# Tuning a minibinder against NADH-quinone oxidoreductase subunit 15

The surface this binder covers on *Thermus thermophilus* NADH-quinone oxidoreductase subunit 15 is a patch of β-strands bordered by loops and helical segments, with nonpolar and charged side chains lying close together. The binder is a helical miniprotein of 75 residues.

Target sequence: SASSERELYEAWVELLSWMREYAQAKGVRFEKEADFPDFIYRMERPYDLPTTIMTASLSDGLGEPFLLADVSPRHAKLKRIGLRLPRAHIHLHAHYEPGKGLVTGKIPLTKERFFALADRAREALAFA

Starting binder: MSELERLVDEAFEEAGPEAIEDALVEKARQNKRYFRDPDDVDEFLHRARRVARARGWRMGSYLRLFRKLLILMEE

Predicted structure:
Amino acid sequence: SASSERELYEAWVELLSWMREYAQAKGVRFEKEADFPDFIYRMERPYDLPTTIMTASLSDGLGEPFLLADVSPRHAKLKRIGLRLPRAHIHLHAHYEPGKGLVTGKIPLTKERFFALADRAREALAFA
Amino acid sequence: MSELERLVDEAFEEAGPEAIEDALVEKARQNKRYFRDPDDVDEFLHRARRVARARGWRMGSYLRLFRKLLILMEE
């Protein structure tokens, strides 16, 4: 339980690093909400502690989000990262798979693939 | 018109610019059945931003409201 939640956190941090790098490279806005240190601290304790939904976004210069990410480590039924590209009508669930890293379904979500998805979402925003 | 769009429009008819964020949250709280996944929250907030912009009203961070509504949906 604690191991799988820690792995989910590590996947989330890696995804955030890609979002930040994308934003810097493309001149779009990166934002995140919720504190990750409390999440990690609580998951290392012997009893279940409350944690909160974490969210992040990429948005254009007008503040219109084209990529939204969310994770709820305490979700009773499924622990996963939701990755949404709403203007492109794409919704993916990502999880950490030991030995393979971050995956969507059975396909690795690499940084290169993530950047390609983000580019598609930006293009869809321009035409929406 | 979707139910989510109608709820936004109702909030803007009931509240002024200083109260609009609270009104949107309360409208969503009272109508959680229309918010089945995060895409519904995004649709709701997308319309709210368009209406606010058309009226010259300022709204807070999209991501903060998105997160607040997601938390509400899990309650």

All structures and binding effects described here come from prediction rather than measurement.

At the start, binder helix 4 lies across target E31–E33, I53, T55–S57 and L68, while helix 3 faces target E64, R84, P86 and R87. Each variant is compared with the reference, meaning the best design so far. Target residues are labelled as such, and all other residues belong to the binder.

## 1. D42S

After D42S, the binder is predicted to bind about as before. D42, on helix 3, rests against target P86 and forms a salt bridge with target R87, whereas serine only grazes target L68 and P86. Nearby, H46 trades its hydrogen bond to target R87 for one to the backbone of target P65. The salt bridge seems either to be worth little or to be offset by this rearrangement. The starting design remains the reference.

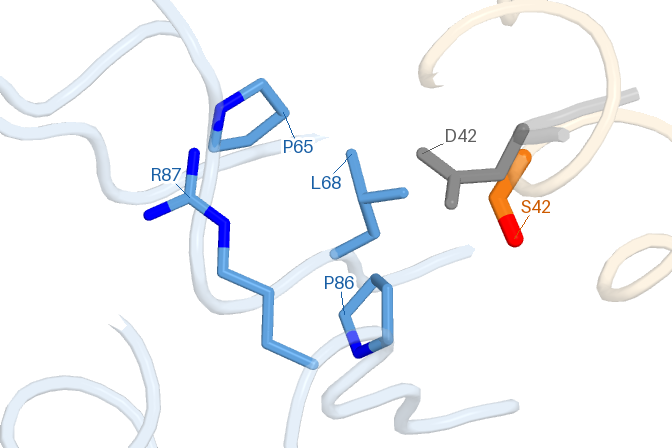
D42S beside target P65, L68, P86 and R87, with the old side chain in gray, the new one in orange and target residues in blue. Each close-up shows one of several predicted models, with close polar atoms joined by dashes; a bond that most other predictions lack is treated as absent in the text.

## 2. E74F

If E74F is introduced, the prediction is weaker binding. E74, near the end of helix 4, lies against target I53 and hydrogen-bonds to target S72. Phenylalanine cannot make that bond, which may contribute, but the modelled complex is too uncertain to show where the ring goes. The swap is dropped.

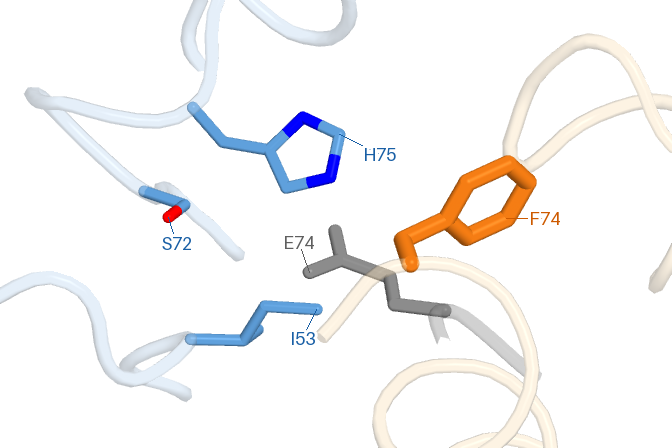
E74F with target I53, S72 and H75.

## 3. Y62F+R64N

For Y62F+R64N, predicted binding deteriorates sharply relative to the reference. Both positions are on helix 4, where Y62 sits against target P65 and L68, and R64 against target E33. One swap removes a hydroxyl, and the other shortens a side chain and removes its positive charge. With no reliable placement of the binder, the contacts cannot tell us which matters more. Neither is kept.

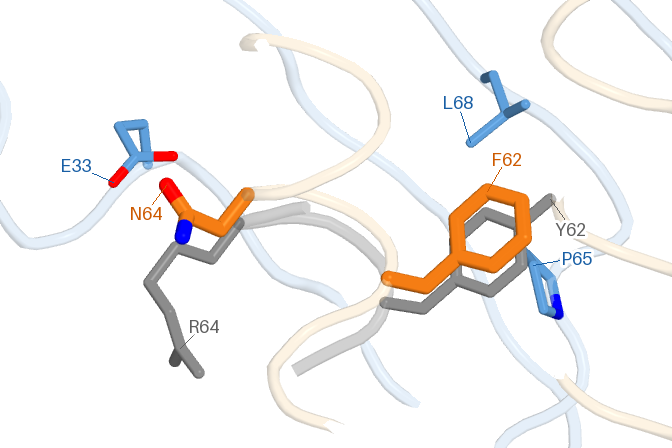
Y62F+R64N with target E33, P65 and L68.

## 4. R58E

After R58E, binding is expected to stay about the same. Position 58 lies in a binder loop, and neither arginine nor glutamate makes a lasting contact with the target there. Some contacts shift elsewhere, but the charge reversal is probably too far from the interface to matter much. The reference keeps R58.

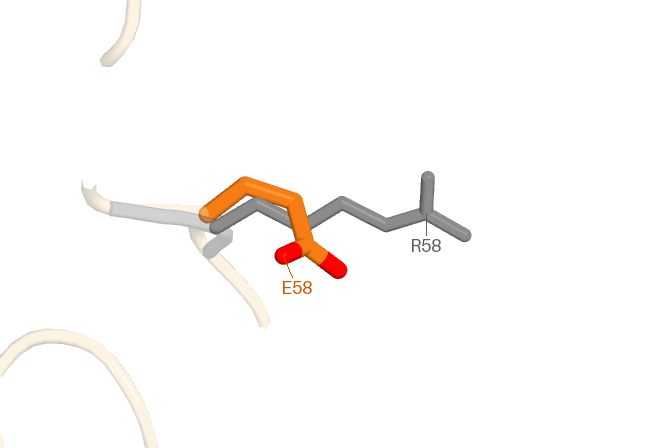
R58E, with no target residue close enough to be drawn.

## 5. D42I+H46R

If D42I+H46R is introduced, the predicted verdict is an improvement. Isoleucine gives up the salt bridge that D42 makes with target R87 and settles against both target L68 and P86, a natural setting for a nonpolar side chain. One helical turn away, H46 hydrogen-bonds to target E64 and R87. Its replacement forms a salt bridge with target E64 and a hydrogen bond to the backbone of target P86.

Nonpolar packing and charge pairing could both help, but the swaps arrive together, so neither gets sole credit. This variant becomes the reference.

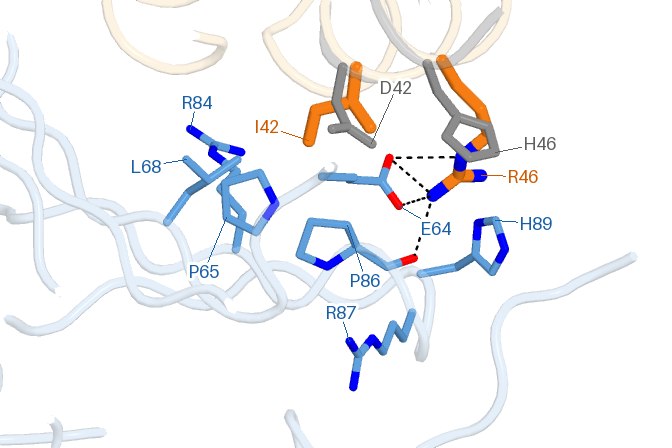
D42I+H46R among target E64, L68, R84, P86 and R87.

## 6. R64N+R67M

For R64N+R67M, computed binding falls far below the reference. R64 now only brushes target E33, while R67 lies along target E33 and T55 and hydrogen-bonds to the backbone of target I53. A methionine side chain cannot donate that bond, and together the swaps remove two positive charges near an acidic residue. These are only possible causes, since the variant has no trustworthy pose. Both arginines stay.

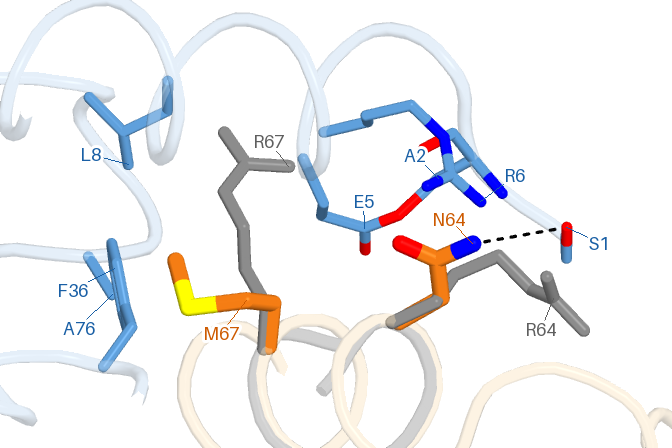
R64N+R67M, with the old binder laid onto the new pose, near target S1, E5, R6, F36 and A76.

## 7. I42L+R64Y

After I42L+R64Y, the binder is predicted to bind much more loosely. Leucine is nonpolar like isoleucine but branches farther from the backbone, which could alter the fit against target L68 and P86. Tyrosine puts a neutral ring where R64 skims target E33. The new complex is too uncertain to read contacts from, and this variant alone cannot separate the two effects. The reference stands.

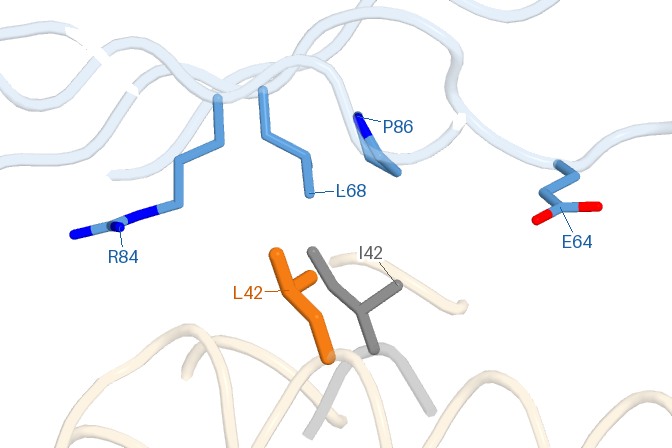
The I42L swap with target E64, L68, R84 and P86.

## 8. I42D+R49Y

If I42D+R49Y is introduced, binding is expected to suffer. Aspartate at 42 still touches target P86 but loses target L68. Farther along helix 3, R49 rests on target G63, while tyrosine hardly reaches target G63 and E64. R46 also loses its bond to the backbone of target P86 and sits near the like charge of target R87. Poorer nonpolar packing at 42 is a plausible cause, though the pair does not establish it. Neither swap is carried forward.

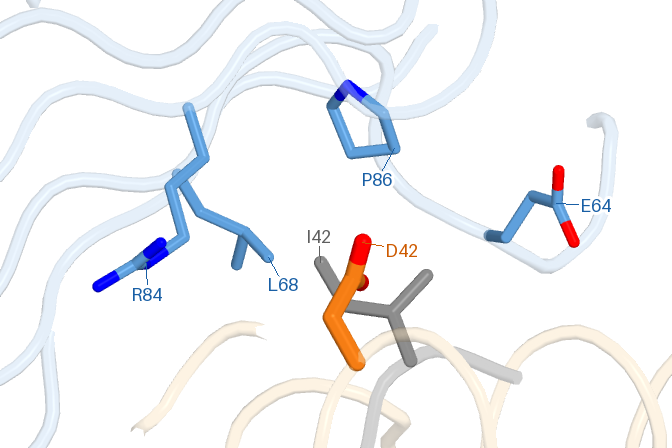
The I42D swap with target E64, L68, R84 and P86.

## 9. R64Y

For R64Y alone, predicted binding deteriorates. Old and new side chains both make only glancing contact with target E33, so the local contacts do not explain the loss. The effect may be indirect, as I42 and R46 both lose their hold on target P86.

The drop is smaller than in variant 7, which suggests that I42L adds a penalty, at least alongside Y64. R64 stays.

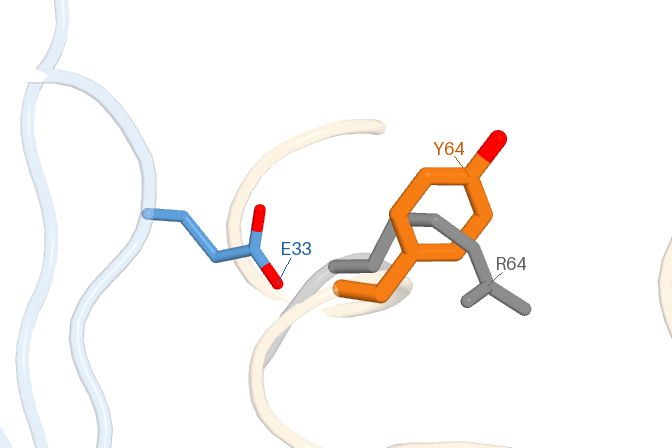
R64Y next to target E33.

## 10. R49Y

After R49Y, the binder is expected to bind about as well as the reference. The contact of R49 with target G63 gives way to a light touch on target L62 and G63. Elsewhere, R46 meets target H89 and R67 gains a salt bridge with target D35. Since tyrosine is tolerated by itself, I42D is the likelier source of the loss in variant 8. The reference is unchanged.

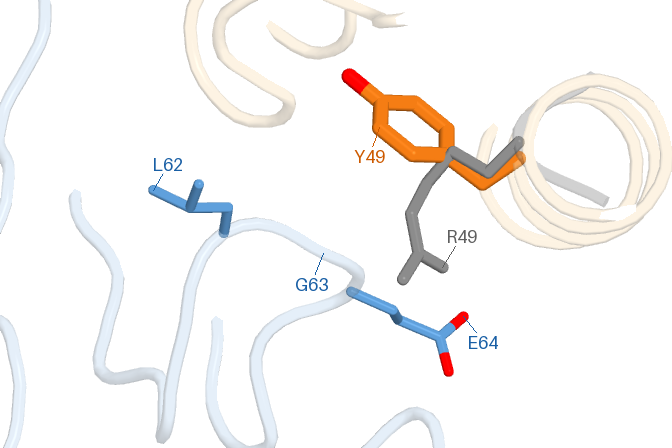
R49Y with target L62, G63 and E64.

## 11. R49K

If R49K is introduced, the prediction is impaired binding. Lysine keeps both the positive charge and the contact with target G63, so nothing at the site itself accounts for the result. On helix 4, R67 comes near target R42, a possible repulsion, although E74 gains contacts with target S72 and P73. Even a conservative swap can carry a predicted cost, and this one is dropped.

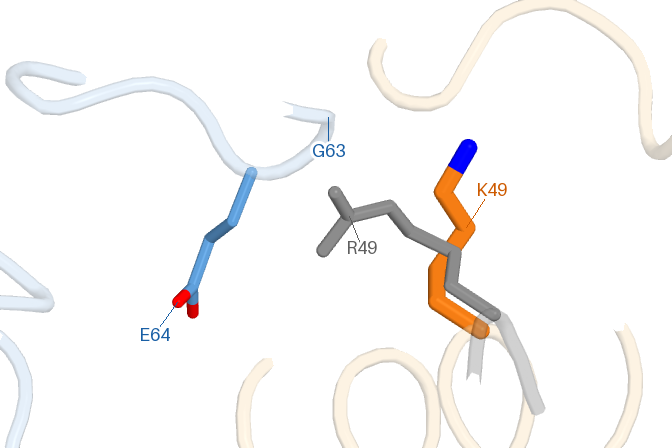
R49K with target G63 and E64.

## 12. D39N+I42Q

For D39N+I42Q, modelled binding is weaker than the reference. D39, on helix 3, hydrogen-bonds to target H91, which the neutral asparagine scarcely touches. Glutamine at 42 keeps target L68 and reaches target R84 but leaves target P86, and R46 loses its backbone bond to that proline. Either the lost charge or the polar amide beside a nonpolar patch could be responsible. Both swaps are discarded.

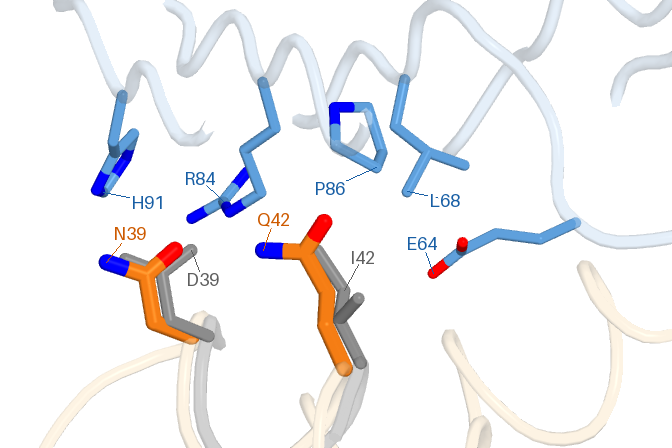
D39N+I42Q with target E64, L68, R84, P86 and H91.

## 13. D39E

After D39E, the binder is predicted to bind tighter. Glutamate keeps the hydrogen bond that D39 makes to target H91, leans against that histidine, and forms a salt bridge with target R84. Aspartate has that bridge in the starting design but lacks it in the current reference. The extra methylene probably gives the carboxylate enough reach to engage both partners at once. D39E joins D42I+H46R in the new reference.

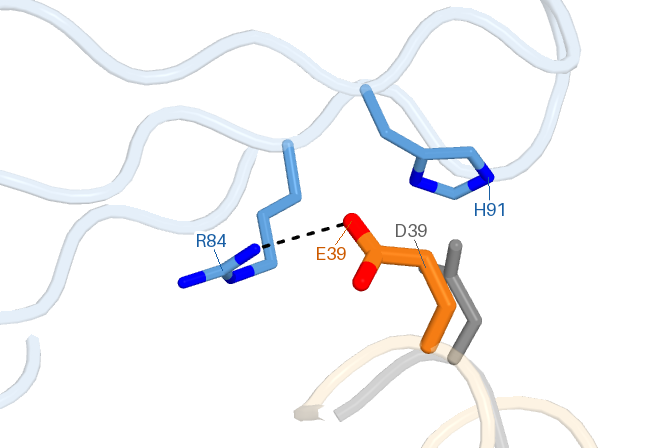
D39E with target R84 and H91.

## 14. R49L

If R49L is introduced, binding is predicted to improve. R49 touches target G63 and hydrogen-bonds to the backbone of target L62. Leucine gives up the bond but lies against both target G63 and E64.

A compact nonpolar side chain may fit this loop better than flexible arginine and lysine or bulky tyrosine, especially as glycine leaves the backbone open to close approach. The swap is carried into the reference.

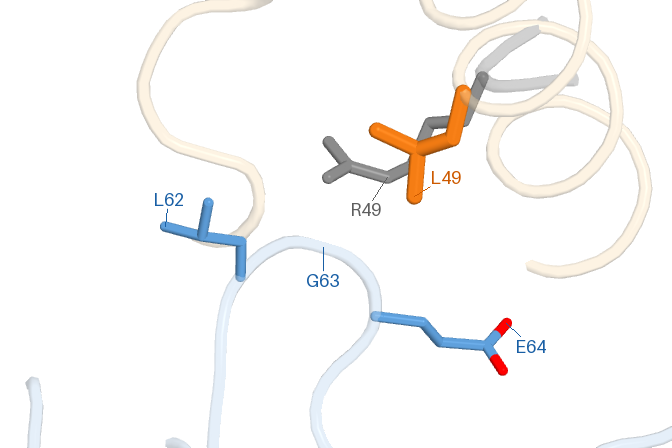
R49L with target L62, G63 and E64.

## 15. F66K

For F66K, predicted binding deteriorates severely. F66, in the middle of helix 4, covers target T55 and L68. Lysine can hydrogen-bond to target T55, but it brings a positive charge close to target R84. The binder shifts on the target, and E39 loses its contacts with target H91. Lost aromatic packing and charge repulsion probably both contribute. F66 stays.

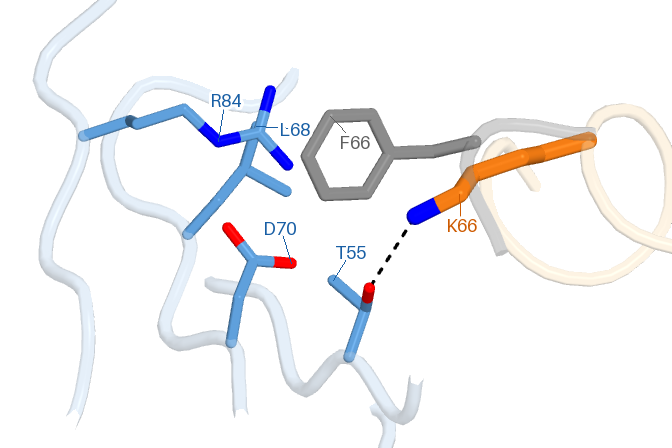
F66K with target T55, L68, D70 and R84.

## 16. I42M

After I42M, the binder is expected to bind more loosely. Methionine touches target L68, R84 and P86, just as isoleucine now does, and adds target H91, so the contacts alone do not explain the drop. One possibility is that the stiffer, β-branched isoleucine fits this spot with less loss of side-chain freedom. That would also be consistent with the leucine and glutamine variants. I42 stays.

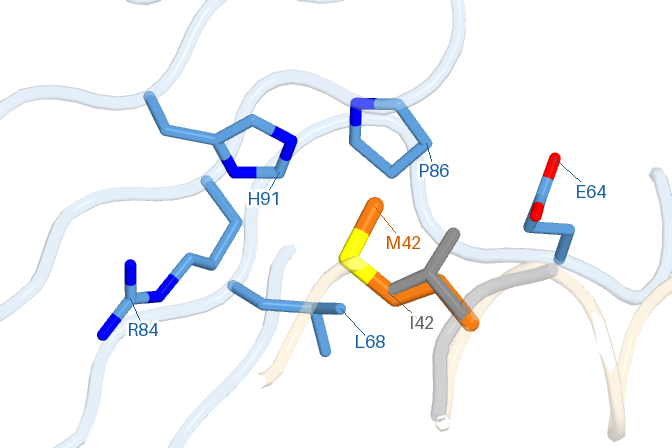
I42M with target E64, L68, R84, P86 and H91.

## What this target wants from a binder

The best design overall is variant 14, which carries D39E+D42I+H46R+R49L. It is predicted to bind far better than the start, and its interface is modelled with confidence.

Final binder: MSELERLVDEAFEEAGPEAIEDALVEKARQNKRYFRDPEDVIEFLRRALRVARARGWRMGSYLRLFRKLLILMEE

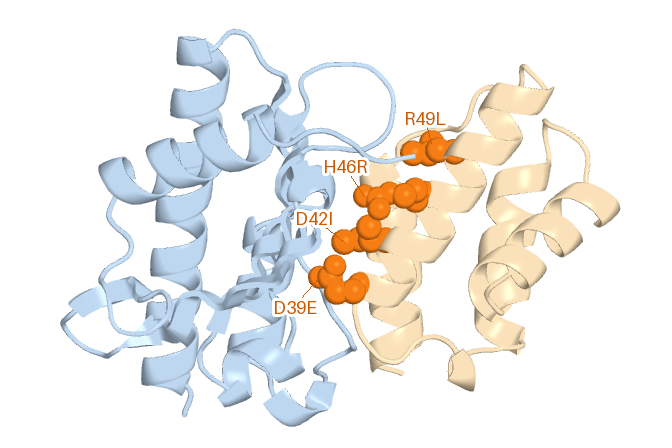
The whole final complex, with the target in pale blue, the binder in pale orange and the side chains changed by D39E+D42I+H46R+R49L as orange spheres.

On helix 3, which holds all the retained swaps, the predictions favor alternating charged and nonpolar contacts. Position 39 does best with an acid long enough to reach target R84 and H91. Isoleucine at 42 covers target L68 and P86, while arginine at 46 pairs with target E64 and bonds to the backbone of target P86, though their gain over the start is seen only as a pair. At 49, leucine is favored against target G63 and E64.

On helix 4, the predictions favor keeping the original face. Y62 and F66 lay aromatic rings around target L68, L63 spans target E31–E33 and T55–S57, and L70 and I71 meet target I53. R67 bonds to the backbone of target I53, and E74 sits by target I53 and R74. L63, L70 and I71 are never varied, and Y62 and R67 change only in pairs, so the case for them rests mainly on modelled contacts.

The predictions argue against lysine at 66 or 49, phenylalanine at 74, methionine and probably leucine at 42, and tyrosine at 64, even though R64 has little direct contact. They also suggest judging a swap by its shape and reach, because neither similar chemistry nor an added contact guarantees better predicted binding.